# Reading an antibody interface on a DUF3892 protein

The target is a DUF3892 domain-containing protein from Microbacteriaceae, possibly one domain of a longer chain. The binder is an antibody Fv, numbered sequentially along each chain.

Target: MADYAVTGVTKDDDGDIVEVCGPWGKVSLVTAVQLLRIGSTFYVPLKNNRRADITEVRGTNRPYLRTNWDGTTKNNLEELDPC

Starting design: VH: EVQLQQSGPELVKPGASVKMSCKASGYTFTSYEMHWVKQKPGQGLEWIGYIDPKKGKTKYNEKFKGKATLTSDKSSSTAYMELSSLTSEDSAVYYCARLEDSAYWGQGTLVTVSA VL: DIVMTQSPATLSVTPGDRVSLSCRASQSIGNMLHWYRQKSHESPRLLIKYAALLASGIPSRFSGSGSGSDFTLSINSVEPEDVGVYYCQNVGRNQYTFGSGTKLEIK

Predicted complex (target, then binder):
Amino acid sequence: MADYAVTGVTKDDDGDIVEVCGPWGKVSLVTAVQLLRIGSTFYVPLKNNRRADITEVRGTNRPYLRTNWDGTTKNNLEELDPC
Amino acid sequence: EVQLQQSGPELVKPGASVKMSCKASGYTFTSYEMHWVKQKPGQGLEWIGYIDPKKGKTKYNEKFKGKATLTSDKSSSTAYMELSSLTSEDSAVYYCARLEDSAYWGQGTLVTVSA
Amino acid sequence: DIVMTQSPATLSVTPGDRVSLSCRASQSIGNMLHWYRQKSHESPRLLIKYAALLASGIPSRFSGSGSGSDFTLSINSVEPEDVGVYYCQNVGRNQYTFGSGTKLEIK
């Protein structure tokens, strides 16, 4: 299973993340969720060789992605540059 | 329903140029890259490049730089490919395709280069 | 650029056979690999995306496995409609190169 460094996101007009990307290429939110469910991992690289792992959060109507706790309340995905 | 409708077959002479079209329907045209793929008769698939219709950004296979030019028109939801300086090596079926998430392919445009 | 190598070039089978088609990438591409089938006189059709995800509307007899540089498409019971040419495609590193194809035919 692959381990994907996420360095960018694409957001729709509502500000929701619809795509994630990195040196490996890009995938839609739907595809990223499917890859997570079959055992691939995604993460946001942080300073000092740390990382914030990305997880699926199953919302009321659709899933979304967020990073795990890193000592802050931020979702590190929201701070990334556009794809 | 997603559809990619390509322009009809072209019979052209060596040295000429040809421009073909791919009209998209059933989805938001500017949300997806449009790819182009070459297939010579009885041969495999060759990726040519893509265009991002929202930003106008293109990427080409190095083999096709200088041969193919990709453009699009947001208002008509149509992607275009122009092939220049045609030779017999350019005789092929050319597909447009939306390759993200779910793949959708046009029906292909046959280009025949004949003296 | 990443080269995709498929084997065998041709595979002749009997309906009901379990078959496996091989695709190898010249460099690791993680699971960024798609599989297509192209029937005669038709556009290619996506079968498997990202090495292992079954595409919408594709029968469950198709499956994909592998990661890194070595990938397999399996058909657990070949049907006559499965005749065609199967292509793998690298979709990693903003590259979209196809393999040379494996022709599947019925004896």

The light chain initially covers two target surfaces. Its N31, M32 and R93 meet a patch formed by target A2, Y4 and W24, while its Y50 and L53 lie against target V27 and the helix bearing T31, Q34, L35 and I38. Heavy-chain D101 hydrogen-bonds to target S28 and T31, and heavy-chain E33 and E100 form salt bridges with target K26.

All structures here are predicted, and every binding verdict is calculated from them rather than measured. Each variant is compared with the parent sequence, the best design so far, and its substitutions carry forward only if predicted binding improves.

## 1. Heavy-chain position 101

D101 in CDR-H3 hydrogen-bonds to target S28 and T31. What follows from D to T at position 101?

Result: Predicted affinity is lower, and the complex cannot be modelled reliably. Threonine probably cannot replace a carboxylate as the partner for two target hydroxyls.

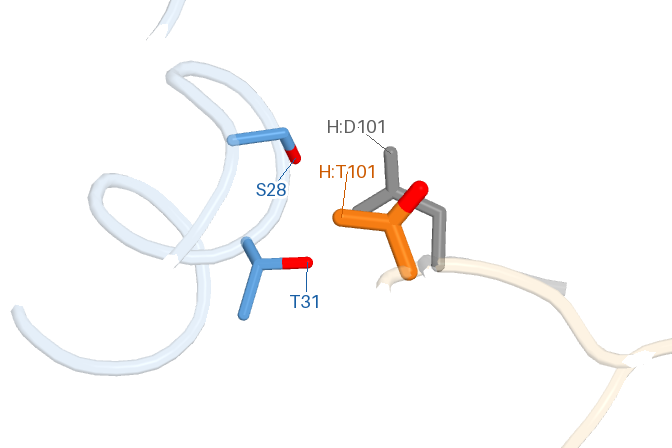
Heavy-chain D to T at position 101, overlaid on the parent pose near target S28 and T31, with the old side chain gray, the new one orange and target residues blue. Here and below, any dashes link polar atoms that lie close in one sampled model; the discussion ignores those that don't recur across predictions.

## 2. Light-chain position 53

L53 in CDR-L2 rests against target Q34, L35 and I38. How does L to Y at position 53 fare?

Result: The substitution is predicted to be deleterious. No dependable binding arrangement emerges, perhaps because the ring fits this helical surface less well than leucine.

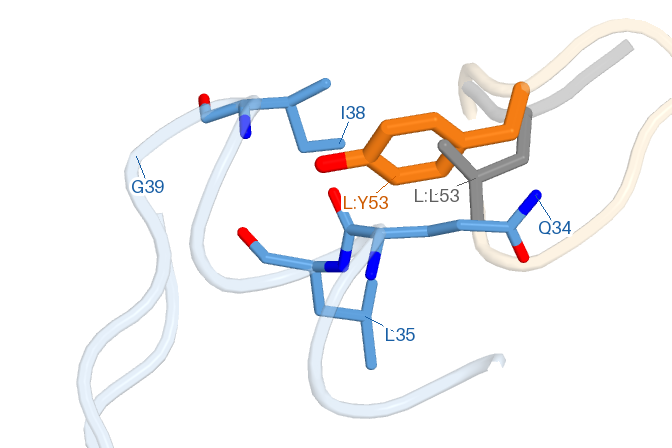
Light-chain L to Y at position 53, overlaid on the parent pose near target Q34, L35 and I38.

## 3. Light-chain position 93

R93 in CDR-L3 shares a main-chain hydrogen bond with target W24. What does R to N at position 93 do?

Result: Predicted binding is reduced, and the antibody's placement becomes uncertain. Asparagine could make the same backbone bond, so that contact does not explain the loss.

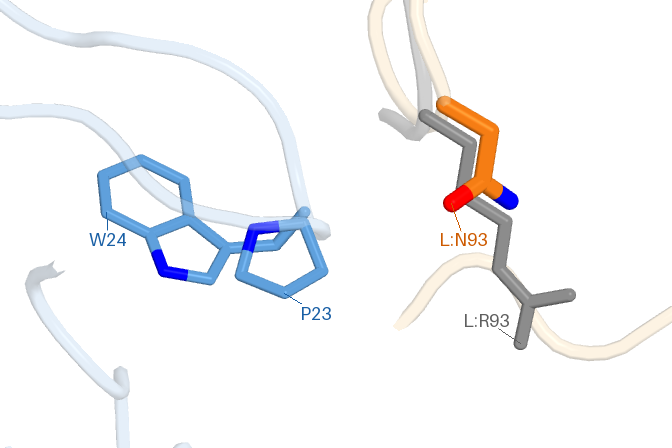
Light-chain R to N at position 93, with target P23 and W24.

## 4. Light-chain position 92

G92 in CDR-L3 only grazes target W24. What happens with G to R at position 92?

Result: Predicted affinity falls, with no trustworthy model of the complex. A flexible, charged side chain may be poorly suited to this largely nonpolar spot.

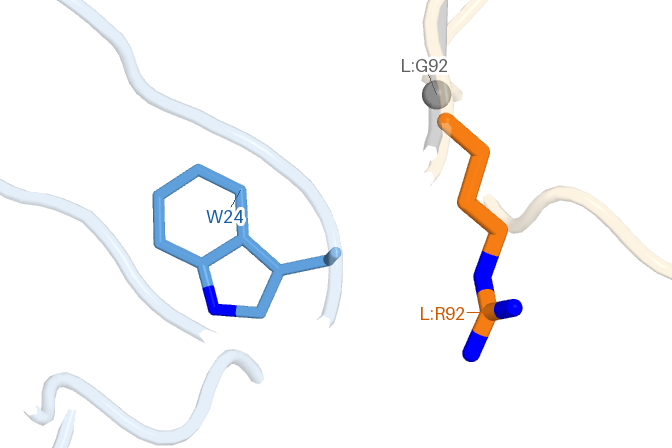
Light-chain G to R at position 92, with target W24.

## 5. Light-chain position 94

N94 in CDR-L3 makes marginal contact with target G25. What is the effect of N to I at position 94?

Result: The change is predicted to be neutral. Isoleucine finds no consistent partner, suggesting that this position lies at the fringe of the site.

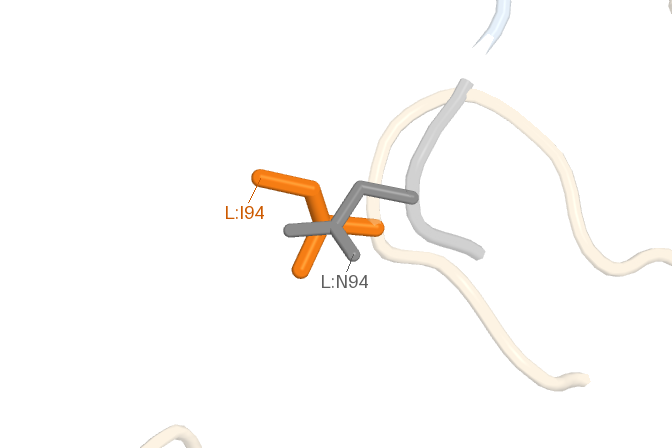
Light-chain N to I at position 94, with no target residue near enough to draw.

## 6. Light-chain position 52

A52 in CDR-L2 just reaches target I38. How does A to V at position 52 compare?

Result: Predicted binding is improved, and V52 joins the parent sequence. Valine packs against target I38, its extra methyl groups plausibly closing a hydrophobic gap. Heavy-chain E100 also ceases to crowd the like-charged target E19.

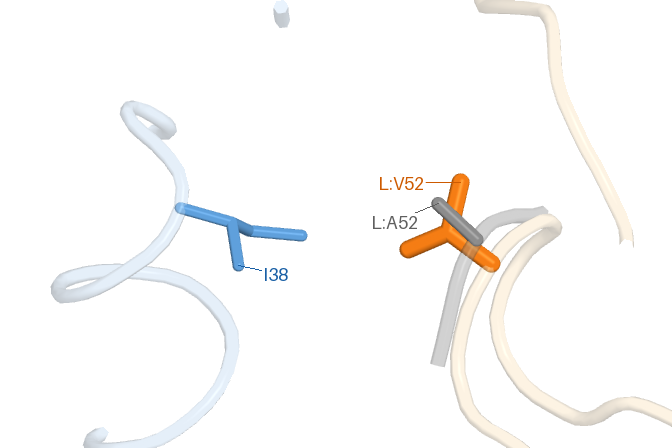
Light-chain A to V at position 52, with target I38.

## 7. Light-chain position 92

G92 offers target W24 only a glancing contact. What comes of G to F at position 92?

Result: Predicted affinity is higher, so F92 is kept. The ring lies against target W24, probably supplying the nonpolar surface that suits tryptophan. Light-chain K49 and Y50 gain hydrogen bonds to target Q34 and the K26 backbone, respectively, although heavy-chain E100 again nears target E19.

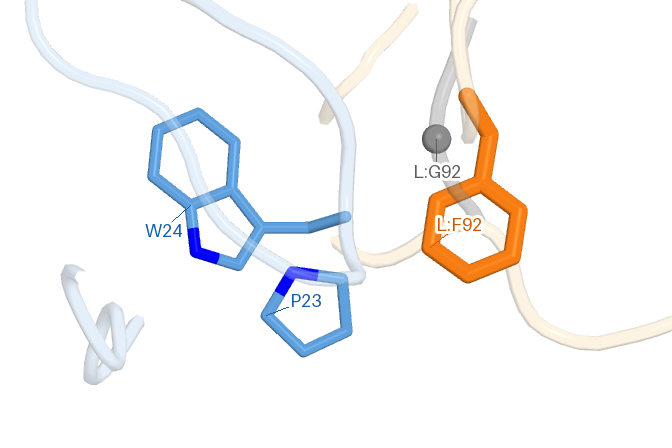
Light-chain G to F at position 92, with target P23 and W24.

## 8. Light-chain position 30

G30 in CDR-L1 has no persistent target contact. What does G to V at position 30 do?

Result: The substitution is predicted to be beneficial and carries forward. Valine only brushes target A2 and W24, so the gain may be partly indirect. Light-chain N31 now packs against target A2, and light-chain R93 adds a hydrogen bond to the target P23 backbone.

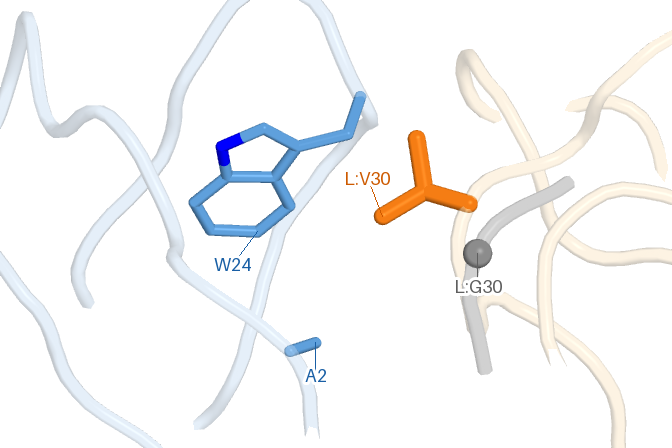
Light-chain G to V at position 30, with target A2 and W24.

## 9. Light-chain position 93

R93 now hydrogen-bonds to the backbones of target P23 and W24. How does R to V at position 93 fare?

Result: Predicted affinity is far lower. The main-chain bond to target W24 survives, but the bond to P23 disappears. With asparagine also unfavorable, arginine's long, hydrogen-donating side chain seems to matter.

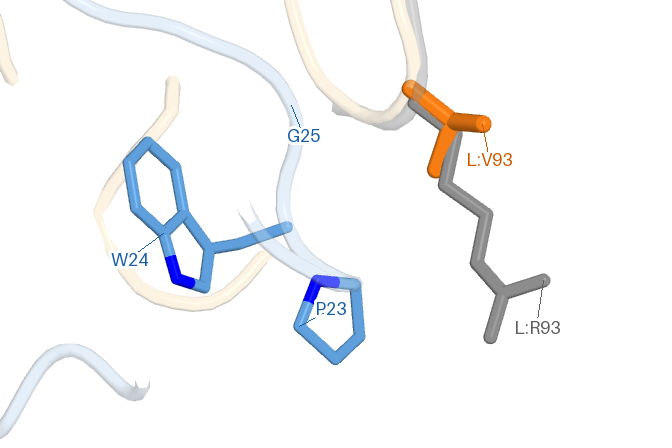
Light-chain R to V at position 93, with target P23, W24 and G25.

## 10. Light-chain position 50

Y50 in CDR-L2 contacts target V27, T31 and L35 and hydrogen-bonds to the target K26 backbone. What follows from Y to H at position 50?

Result: Predicted binding is essentially unchanged. The smaller ring retains only the packing with target T31 and L35, which suggests that the other contacts are dispensable.

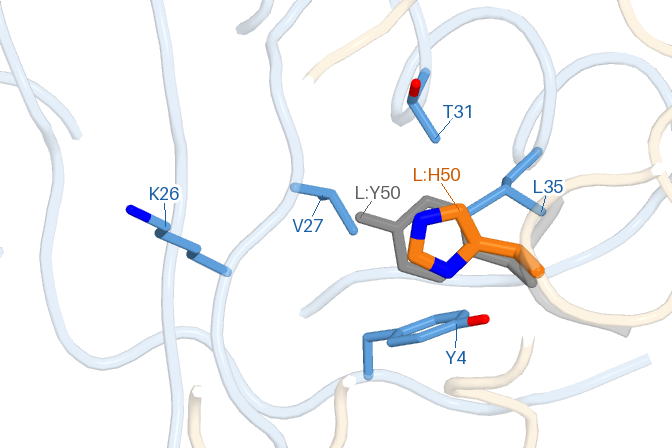
Light-chain Y to H at position 50, with target K26, V27, T31 and L35.

## 11. Light-chain position 96

Y96 in CDR-L3 lightly touches target K26. What happens with Y to W at position 96?

Result: Predicted binding is reduced. Tryptophan makes no lasting target contact, and light-chain Y50 loses its bond to the target K26 backbone. Losing that bond was tolerated in variant 10, so the cause remains unclear.

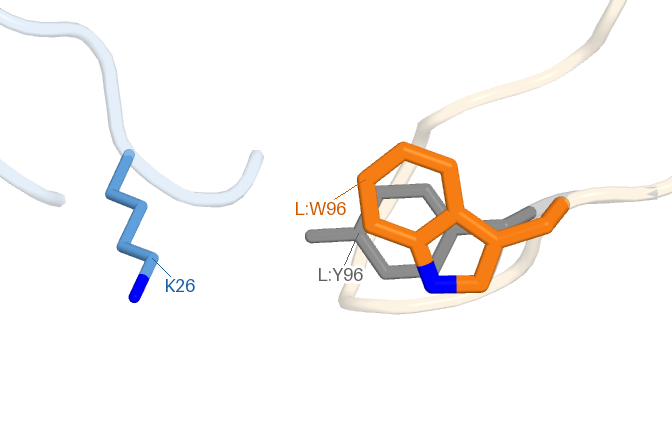
Light-chain Y to W at position 96, with target K26.

## 12. Heavy-chain position 100, light-chain positions 50 and 92

Heavy-chain E100 pairs with target K26 but sits near E19. Light-chain Y50 spans target K26, V27, T31 and L35, and F92 meets target W24. What results from heavy-chain E to Y at position 100, with light-chain Y to L at position 50 and F to Q at position 92?

Result: Together they are predicted to be deleterious. Y100 hydrogen-bonds to target E19 and the S28 backbone and packs along K26 and V27. L50 keeps target T31 and L35, and Q92 still meets W24. Losing the salt bridge or aromatic packing may outweigh the new contacts, but no substitution can be singled out.

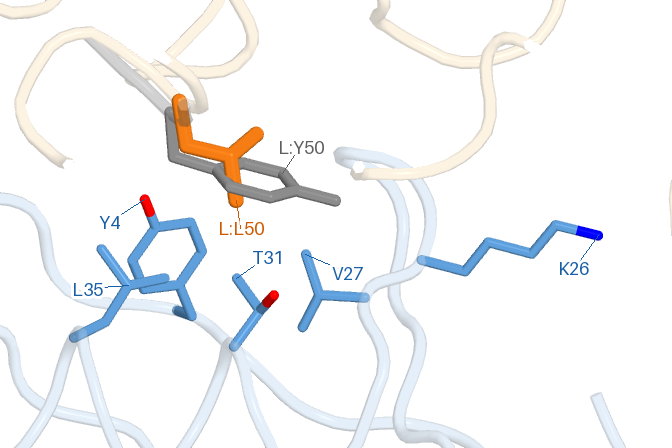
Light-chain Y to L at position 50, with target V27, T31 and L35.

## 13. Heavy-chain position 100, light-chain positions 50 and 96

Heavy-chain E100 and light-chain Y50 and Y96 all reach target K26, with Y50 also covering V27, T31 and L35. What about heavy-chain E to A at position 100, plus light-chain Y to I at position 50 and Y to F at position 96?

Result: Predicted affinity stays about level. A100 and F96 make no regular target contact, while I50 packs against target V27 and L35. The K26 contacts appear expendable, though opposing effects could be cancelling.

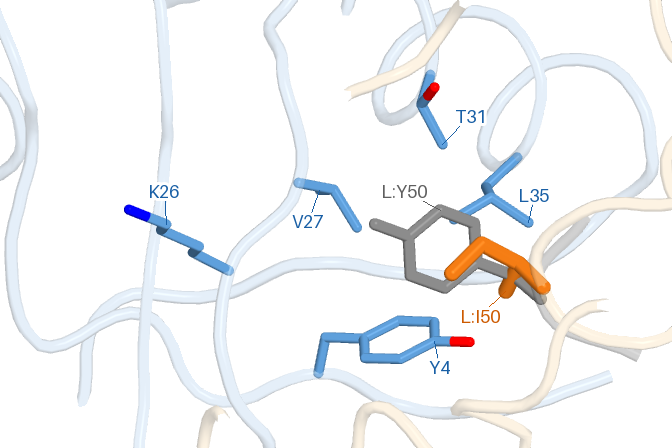
Light-chain Y to I at position 50, with target V27, T31 and L35.

## 14. Heavy-chain position 101, light-chain positions 31 and 49

Heavy-chain D101 bonds to target S28 and T31. Light-chain N31 rests on target A2, and the framework residue K49 bonds to target T31. What follows from heavy-chain D to E at position 101, with light-chain N to G at position 31 and K to R at position 49?

Result: Predicted affinity is far higher, and all three enter the parent sequence. E101 keeps both hydrogen bonds and adds packing and a backbone bond at target S28. R49 bonds to target T31 and Q34. G31 only skims target A2 and Y4, while light-chain V30 settles against target Y4 and W24, and light-chain S67 against A2.

Both salt bridges to target K26 vanish, as does the close approach to E19. Longer polar side chains and a smaller residue at 31 may permit a closer fit, but their contributions cannot be separated.

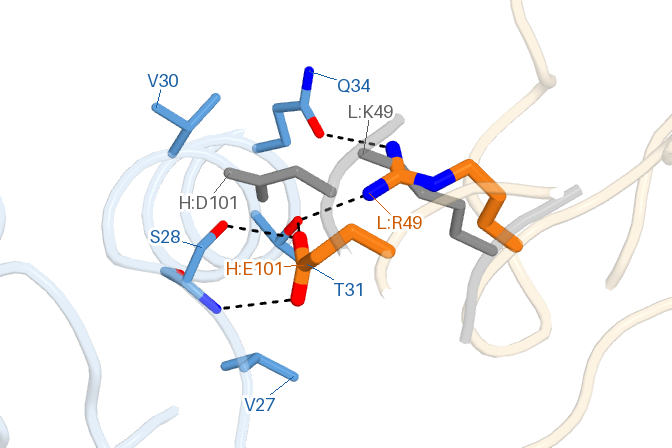
Heavy-chain D to E at position 101 and light-chain K to R at position 49, with target S28, T31 and Q34.

## 15. Light-chain position 32

M32 in CDR-L1 lies against target W24. How does M to Y at position 32 compare?

Result: Predicted binding is sharply reduced. Tyrosine touches target Y4, W24, G25 and V27 and bonds to the K26 backbone, but light-chain V30 loses target W24 and light-chain F92 loses target P23. The rigid ring probably displaces its neighbors where flexible methionine accommodates them.

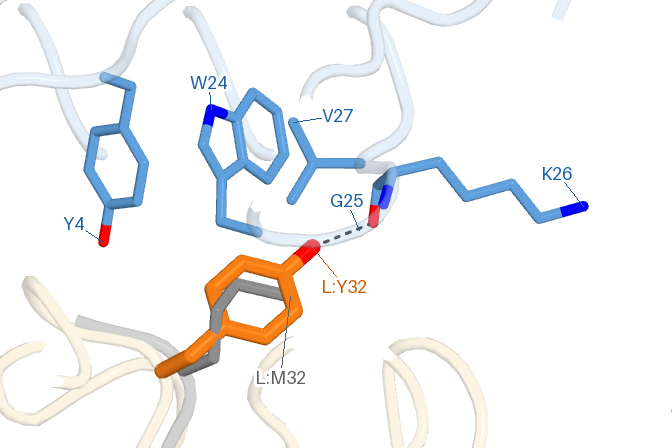
Light-chain M to Y at position 32, with target Y4, W24, G25, K26 and V27.

## 16. Heavy-chain position 101, light-chain positions 30 and 49

Heavy-chain E101 bonds to target S28 and T31, light-chain V30 meets target Y4 and W24, and light-chain R49 bonds to target T31 and Q34. What happens with heavy-chain E to D at position 101, plus light-chain V to G at position 30 and R to K at position 49?

Result: Predicted affinity is lower. D101 lacks the backbone bond to target S28, G30 merely grazes A2, and K49 makes no hydrogen bonds to the target. The salt bridges to target K26 return but apparently cannot offset these combined losses.

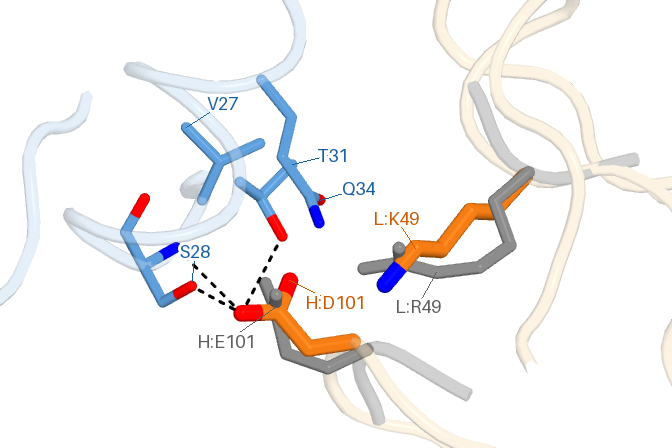
Heavy-chain E to D at position 101 and light-chain R to K at position 49, with target S28, T31 and Q34.

## 17. Light-chain position 92

F92 covers target P23 and W24. What does F to W at position 92 do?

Result: The substitution is predicted to be neutral. Tryptophan covers the same residues, so either ring seems to serve. Light-chain R93 loses its bond to target P23, perhaps offset by new packing from heavy-chain E101 and light-chain V30. That bond alone may therefore not explain variant 9.

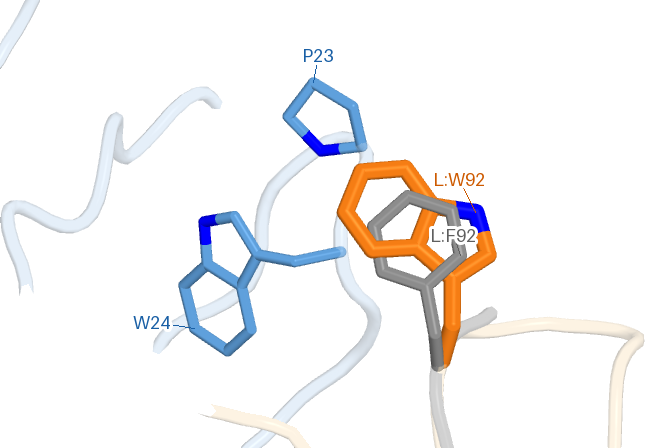
Light-chain F to W at position 92, with target P23 and W24.

## 18. Light-chain positions 30, 53 and 92

V30 contacts target Y4 and W24, L53 contacts target Q34, L35 and I38, and F92 contacts target P23 and W24. How do V to I at position 30, L to Y at position 53 and F to Y at position 92 fare together?

Result: Predicted binding is reduced. Each larger residue drops a target partner: I30 loses W24, Y53 loses L35, and Y92 loses P23. Y53 is a plausible contributor given variant 2, but the others may share the cost.

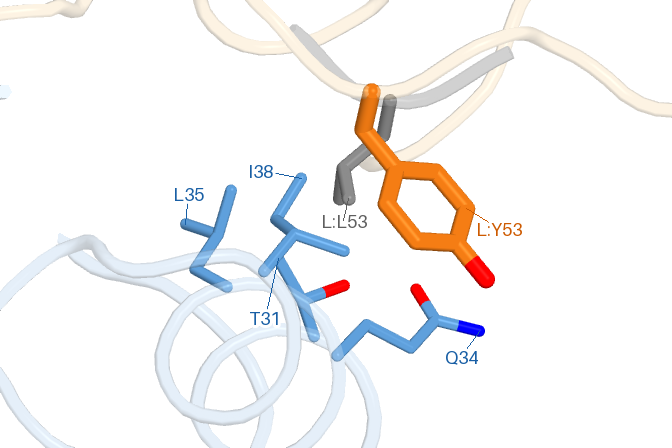
Light-chain L to Y at position 53, with target Q34, L35 and I38.

## What this target wants

Variant 14 is the best overall, with a confidently modelled interface and predicted affinity far above the start. It carries heavy-chain E101 and light-chain V30, G31, R49, V52 and F92.

Final design: VH: EVQLQQSGPELVKPGASVKMSCKASGYTFTSYEMHWVKQKPGQGLEWIGYIDPKKGKTKYNEKFKGKATLTSDKSSSTAYMELSSLTSEDSAVYYCARLEESAYWGQGTLVTVSA VL: DIVMTQSPATLSVTPGDRVSLSCRASQSIVGMLHWYRQKSHESPRLLIRYAVLLASGIPSRFSGSGSGSDFTLSINSVEPEDVGVYYCQNVFRNQYTFGSGTKLEIK

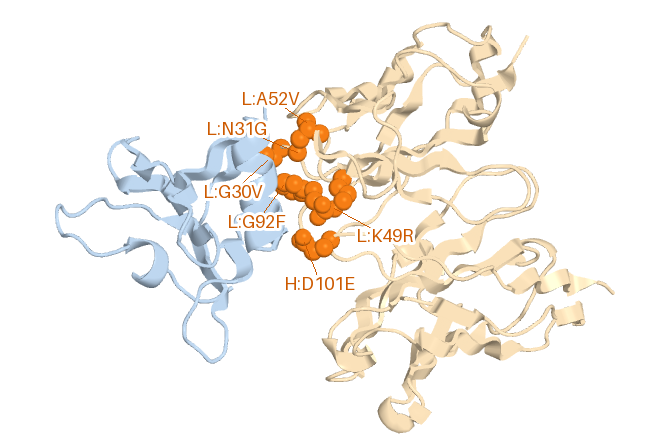
The final complex, with the target pale blue, the binder pale orange and side chains that differ from the start as orange spheres.

Around target Y4, P23 and W24, the predictions favor fitted nonpolar packing from the light chain: valine at 30, methionine at 32, and phenylalanine or tryptophan at 92. Arginine is preferred at 93, beside the target backbone.

Against target L35 and I38, they favor compact aliphatic residues, light-chain V52 and L53, with more latitude at position 50. Target S28, T31 and Q34 suit long hydrogen-bonding side chains, heavy-chain E101 and light-chain R49, which are favored as a set with light-chain G31.

The predictions argue against threonine at heavy-chain 101 and, in the light chain, tyrosine at 32 or 53, arginine at 92, asparagine or valine at 93, and tryptophan at 96. Salt bridges to target K26 appear optional, and added contacts are a poor bargain when they cost neighboring residues their fit.